Client: My target is the C-terminal non-catalytic domain of a CocE/NonD family hydrolase from Flavobacteriales: MTDNPELVNESIQEKDNSLLFTTDTFEKDTELTGSFSASLNFSVNKKDCDIVAELYQLLPDGKYFLLSSYLNRASYAKDRSKRQLLTPGKKETIPVTGTPFVSKKIEKGSKLLLKIGVKKSPAWQINYGTGKDVSTETIEDAGAPMEIKWYNDSFIEIPLKK

My starting design is a 79-residue minibinder: ETFFEAVRDGTLDLDKPDQVIEFTRRNGALIPSADGNLRKVDDDEERLIFDFGLARRFIDEDDPSVRIDDDSLTLVIDF

The predicted pose of the binder on its target:
Amino acid sequence: MTDNPELVNESIQEKDNSLLFTTDTFEKDTELTGSFSASLNFSVNKKDCDIVAELYQLLPDGKYFLLSSYLNRASYAKDRSKRQLLTPGKKETIPVTGTPFVSKKIEKGSKLLLKIGVKKSPAWQINYGTGKDVSTETIEDAGAPMEIKWYNDSFIEIPLKK
Amino acid sequence: ETFFEAVRDGTLDLDKPDQVIEFTRRNGALIPSADGNLRKVDDDEERLIFDFGLARRFIDEDDPSVRIDDDSLTLVIDF
């Protein structure tokens, strides 16, 4: 089932809030079956942030297909029932597990794209990272630009079927 | 010889993207992480790893929203 291509293209074009990684072109049909996982090691100059990771297929015809995604509010990453704010500037580790299962053929000529960053979508409540109730934050709360530092010992694993 | 072994023993130079692309192409359609580590989860699965420390060499250094340091990548987000 294909996502709405206009919405997928719009997310890809949001480049000022994310890093974009891409593979080389697949030379053979390959099957992606499973859930991606990650170890995200980062610090941020705020007390909270909404971390997003999106895995796309760039199809041979140039269209994008959203394969899987991860969205989590960092202040709830350790305990979903209890908010624990970040300490600005302090390195944190978030293990990513339990992402949606995917079963998709990655046909020859495709690439995989990984977009990782902070959610900044009009269709989503924006977390400016002040640490207060996010529903009460406004653009005036944004303050200094958010600086999120991704450490080199971060990685993302994507399952491929033999 | 795996991608990871080639990087470790100096056969493959990560600062030469053409070598990385060529090595990846010779090992099939799979594109490993920048350190080339395909880590088996069990006997019938393989994983593609995006390793931030090695993959960062493919990020546009002229992007004003990204700062590249020895141990990290910093993304600057102005809401």

How does it sit?

Consultant: It pairs backbone to backbone with two stretches of the target, Met146 to Trp150 and Asn152 to Leu160. The binder's Phe50 and Phe52 rest against hydrophobic residues including the target's Phe21, while its Phe79 reaches Ile126 and Tyr128. Every structure and binding outcome here is computed, not measured. Each candidate is compared with the reference, the best design so far.

Client: Is S72A predicted to strengthen or weaken binding?

Consultant: Neither; predicted binding stays about the same. On the binder's fifth strand, Ala72 lies against the target's Lys149 and Tyr151 just as serine does, so the hydroxyl seems dispensable. The reference stands.

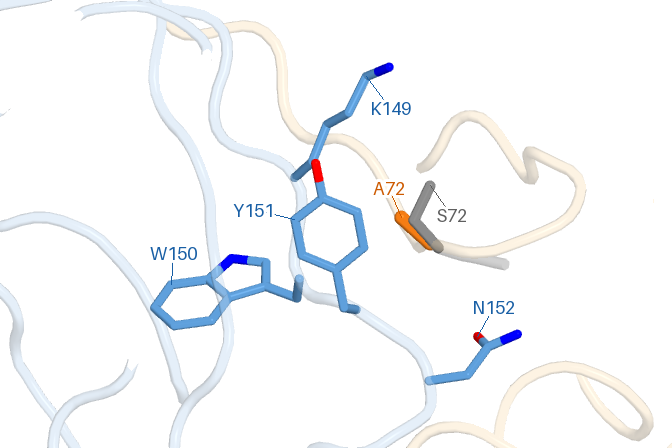
S72A near the target's Lys149 and Tyr151, with the old side chain gray, the new one orange and target residues blue. In every panel, a dashed line is a polar contact in that particular model; the text counts only contacts that most of the models share.

Client: Does I31L make the association less stable?

Consultant: No, modelled stability is about the same. Ile31, on the binder's first strand, has no lasting target contact, and leucine only grazes the target's Asp24. We keep isoleucine.

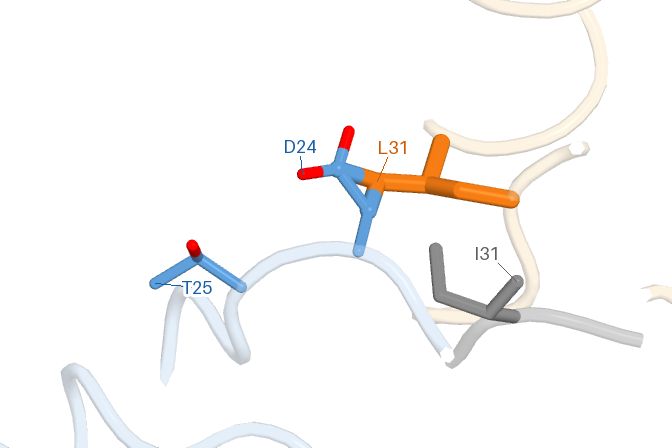
I31L near the target's Asp24 and Thr25.

Client: Does a polar residue there, I31N, make it bind better?

Consultant: No, predicted binding holds level. Asparagine brushes the target's Thr22 and Asp24, while the binder's Phe52 loses touch with the target's Phe21. Position 31 seems indifferent to polarity in this pose, and the reference is unchanged.

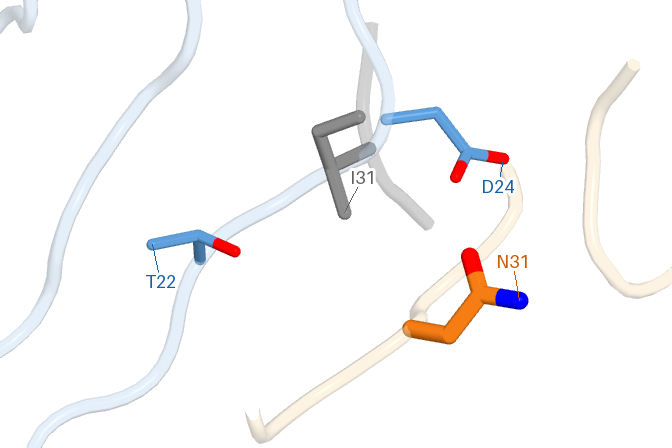
I31N beside the target's Thr22 and Asp24.

Client: Could A29D/I31V weaken the interaction?

Consultant: Unlikely; it is expected to stay similar. Neither loop position 29 nor strand position 31 holds a steady target contact before or after, which may explain the tolerance. Neither edit is kept.

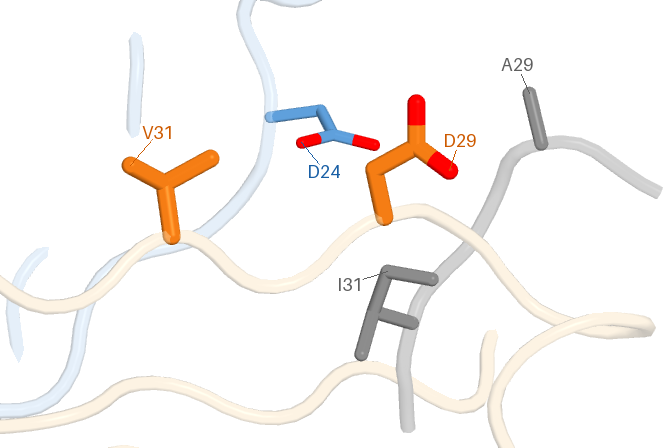
A29D/I31V, with the target's Asp24 drawn.

Client: Which way does A29G move binding?

Consultant: Neither way, by prediction. Glycine removes a methyl group that has no regular partner on the target, so Ala29 stays.

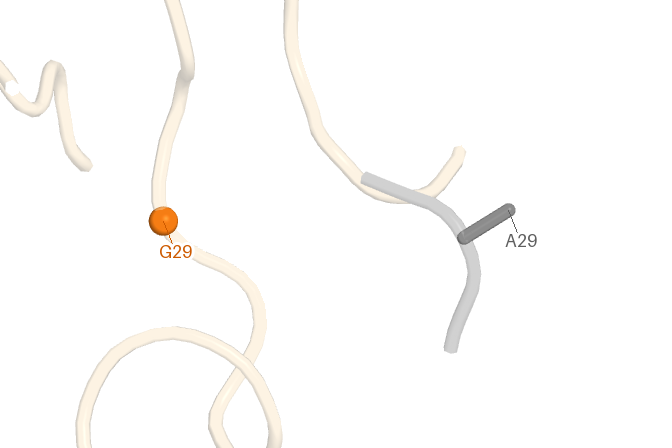
A29G, with no target residue near enough to draw.

Client: Does I21D destabilize the complex?

Consultant: No, computed stability hardly changes. Position 21 is in the binder's second helix, where neither residue engages the target. We leave it as isoleucine.

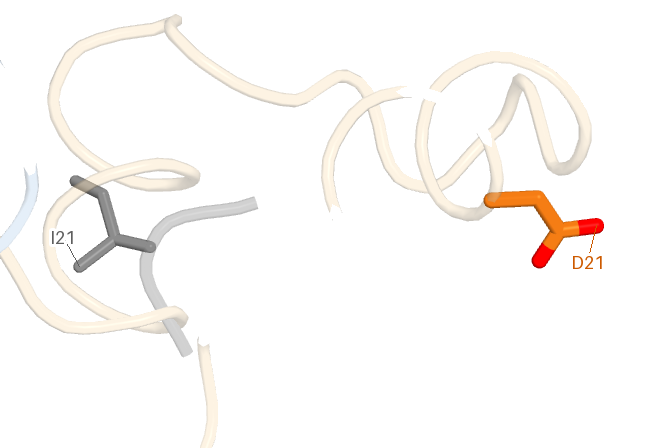
I21D, with no target residue close enough to show.

Client: Does R47H/L73H improve binding?

Consultant: No, predicted binding is much the same, although the pose shifts. On the binder's third strand, His47 replaces arginine's salt bridge to the target's Glu157 with a hydrogen bond and touches Pro159. On the fifth, His73 gives up leucine's contact with the target's Leu19 and switches backbone partner from Trp150 to Asn152. Gains and losses may cancel, and the reference stands.

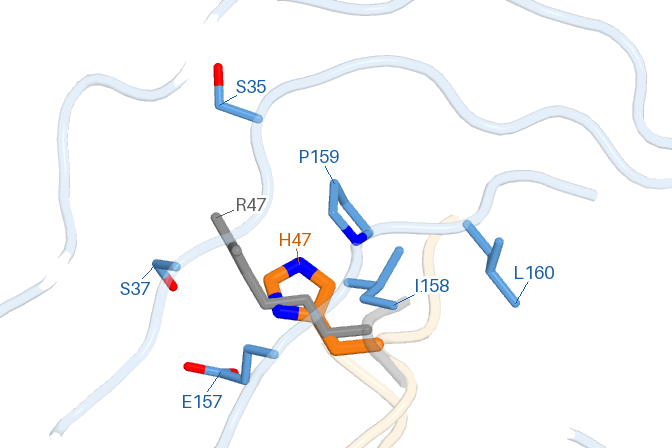
R47H near the target's Glu157 and Pro159.

Client: Could L75F weaken the interaction?

Consultant: Unlikely; the prediction is that it strengthens it. On the fifth strand, Phe75 keeps leucine's backbone bond to the target's Ile148 and its contacts with Asn17 and Ser18, but now packs against Leu19 and Trp150 instead of Ile148. The larger aromatic ring plausibly fills this hydrophobic patch better. The pose also shifts, bringing the binder's Phe4 onto the target's Tyr64 and its Asp15 into a salt bridge with Lys111. This becomes the reference.

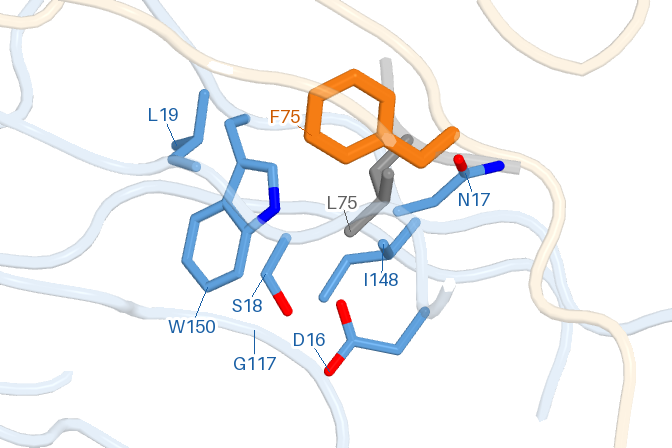
L75F among the target's Asn17, Ser18, Leu19, Ile148 and Trp150.

Client: Is E46Q predicted to help or hurt?

Consultant: Neither; predicted binding is about level. On the third strand, glutamine loses glutamate's salt bridge to the target's Lys162 but retains the backbone bond to Leu160. That charge pair seems to add little. The reference keeps Glu46.

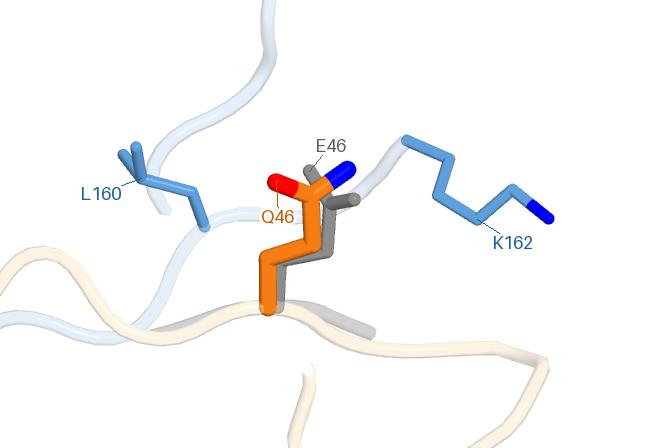
E46Q beside the target's Leu160 and Lys162.

Client: Does L30Y/L48V make the association less stable?

Consultant: No, modelled stability is similar. The binder's Leu30 rests on the target's Leu20, whereas tyrosine only skims it and Ser18. Val48 preserves leucine's contacts with the target's Thr23 and Leu160, and packs against Ile158 while keeping the backbone bond to it. The pair is not carried forward.

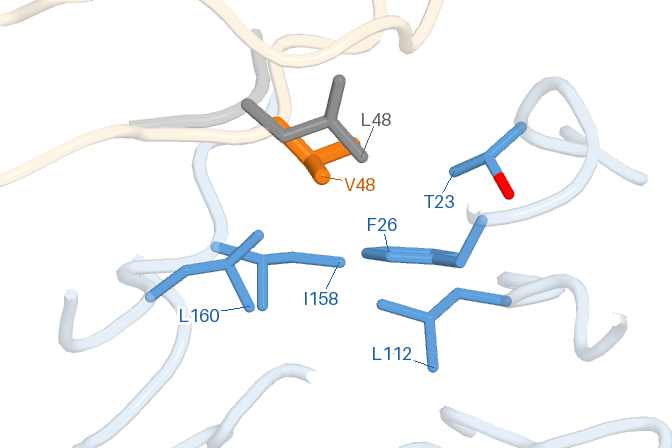
L48V near the target's Thr23, Ile158 and Leu160.

Client: Does R8E/P32L make it bind better?

Consultant: Yes, predicted binding goes up. In the first helix, Glu8 touches the target's Gly62 as arginine does. On the first strand, Leu32 settles against the target's Thr22, which proline only grazes. Leucine also supplies the backbone NH that proline lacks, which could favor strand pairing. Neither edit is isolated, and both enter the reference.

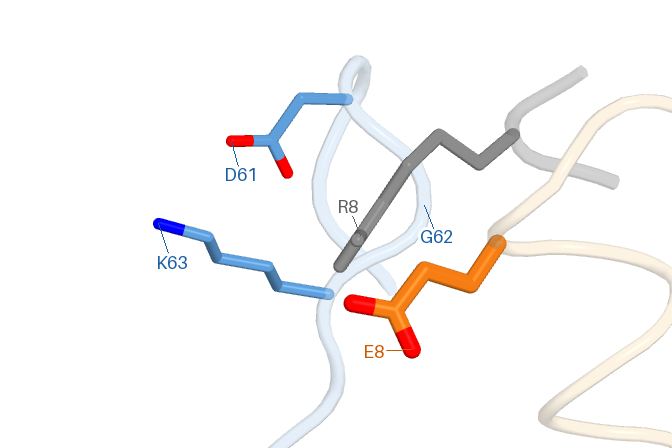
R8E near the target's Asp61, Gly62 and Lys63.

Client: Could E8K weaken the interaction?

Consultant: Unlikely; it should stay similar in the model. Lysine still touches the target's Gly62, though the binder's Ile31 loses contacts with Leu20 and Phe21. Charge at position 8 seems to matter little, which points tentatively to Leu32 for the preceding gain. Glu8 stays.

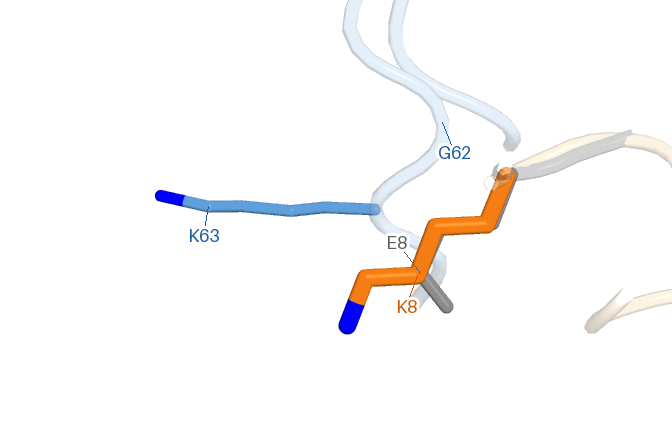
E8K beside the target's Gly62 and Lys63.

Client: Is E45R/E46Q predicted to strengthen or weaken binding?

Consultant: It is predicted to strengthen it. The binder's Glu45 only brushes the target's Pro159 and Leu160, whereas Arg45 forms a salt bridge with Glu157. Gln46 loses the bridge to Lys162 and moves its backbone bond from Leu160 to Ile158, so the strand pairing slides by two residues. E46Q alone makes little difference on an earlier reference, suggesting that Arg45, or the combination, matters. Both join the reference.

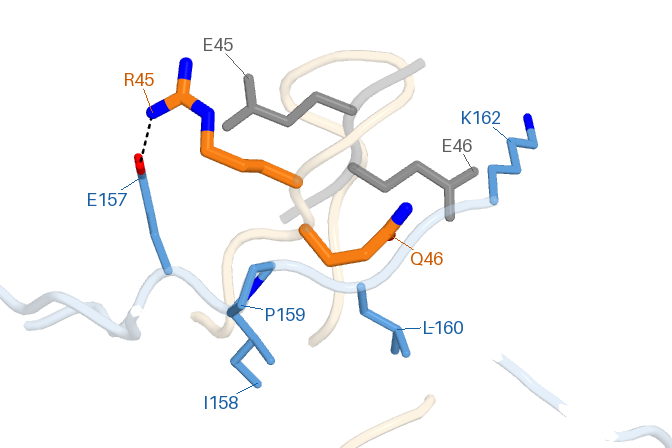
E45R/E46Q along the target's Glu157 to Leu160 and Lys162.

Client: Does G28Q/R47I make the association less stable?

Consultant: Yes, it is computed to be less stable. In a binder loop, Gln28 reaches the target's Asp16 and Leu20, while neighboring Ala29 loses both. Ile47 still touches the target's Glu157 but lacks arginine's salt bridge and contact with Phe155. The third strand slips back to its earlier pairing. Either edit could be responsible, and neither is kept.

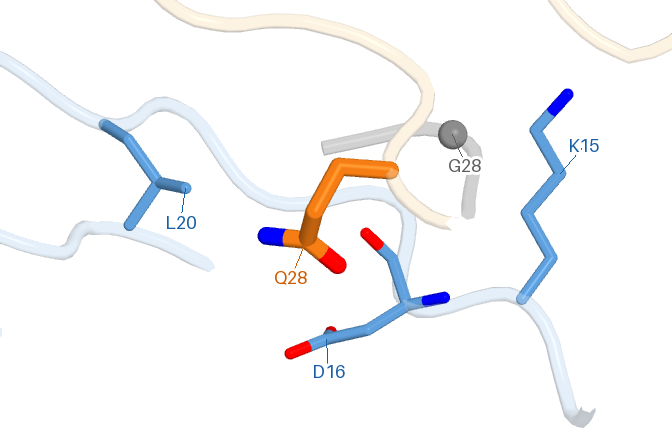
G28Q near the target's Lys15, Asp16 and Leu20.

Client: Does A29N/K40R improve binding?

Consultant: No, predicted binding is far worse. In this reference, the binder's Ala29 nestles against the target's Asp16 and Leu20; asparagine only grazes Asp16 and Ser18. On the second strand, Arg40 loses lysine's contact with the target's Lys162, and the third strand again slips back. Position 29 may tolerate less now that it meets the target, but the two effects cannot be separated. The reference stands.

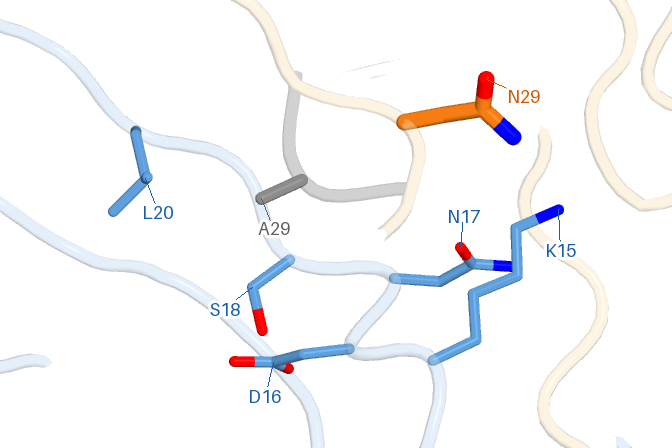
A29N near the target's Asp16, Ser18 and Leu20.

Client: Could D43W weaken the interaction?

Consultant: Yes, the prediction is much weaker binding. The binder's Asp43, in the loop before the third strand, has a backbone bond to the target's Lys162; tryptophan makes no lasting contact. The binder's Ala29, Ala34 and Asp35 also lose contacts. The bulky ring may disturb the loop's shape, though the contacts alone do not establish that. We keep Asp43.

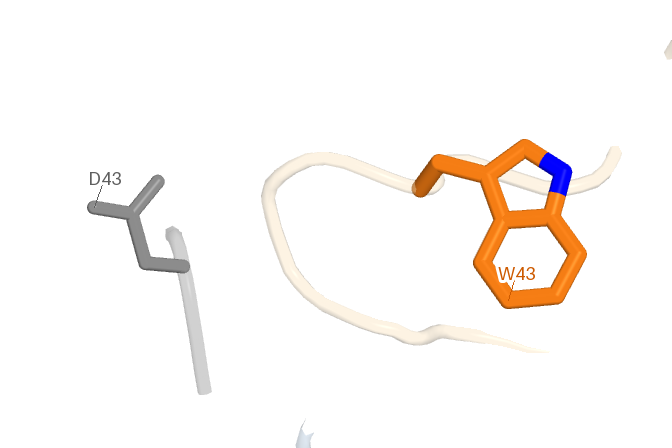
D43W, with no target residue near enough to draw.

Client: Which design comes out best overall?

Consultant: The one carrying R8E/P32L/E45R/E46Q/L75F, with a confidently modelled interface and far better predicted binding than the start: ETFFEAVEDGTLDLDKPDQVIEFTRRNGALILSADGNLRKVDDDRQRLIFDFGLARRFIDEDDPSVRIDDDSLTFVIDF

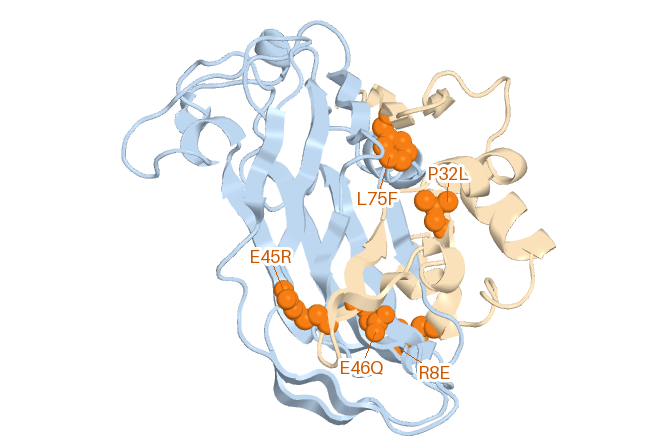
The final complex, with the target pale blue, the binder pale orange and the changed side chains as orange spheres.

Client: What does this target want from a binder?

Consultant: The predictions favor backbone pairing along three stretches. Binder residues 30 to 34 follow the target's Ser18 to Thr22, residues 43 to 50 follow Lys162 back to Ser154, and residues 71 to 77 follow Asn152 back to Met146.

For side chains, the clearest preference is an aromatic ring at binder position 75, against the target's Leu19 and Trp150. The best model also has leucine at 32, against the target's Phe21, and arginines at 45 and 47, facing Glu157, though these are not tested singly. The binder's Phe3, Phe4, Phe50, Phe52 and Phe79 supply broad hydrophobic contact, but no candidate varies them.

The predictions argue against tryptophan at 43 and against the G28Q/R47I and A29N/K40R pairs, so the cautious choice is small residues at 28 and 29, lysine at 40, aspartate at 43 and arginine at 47. Reversing the charge at 8 or removing the hydroxyl at 72 offers little predicted gain.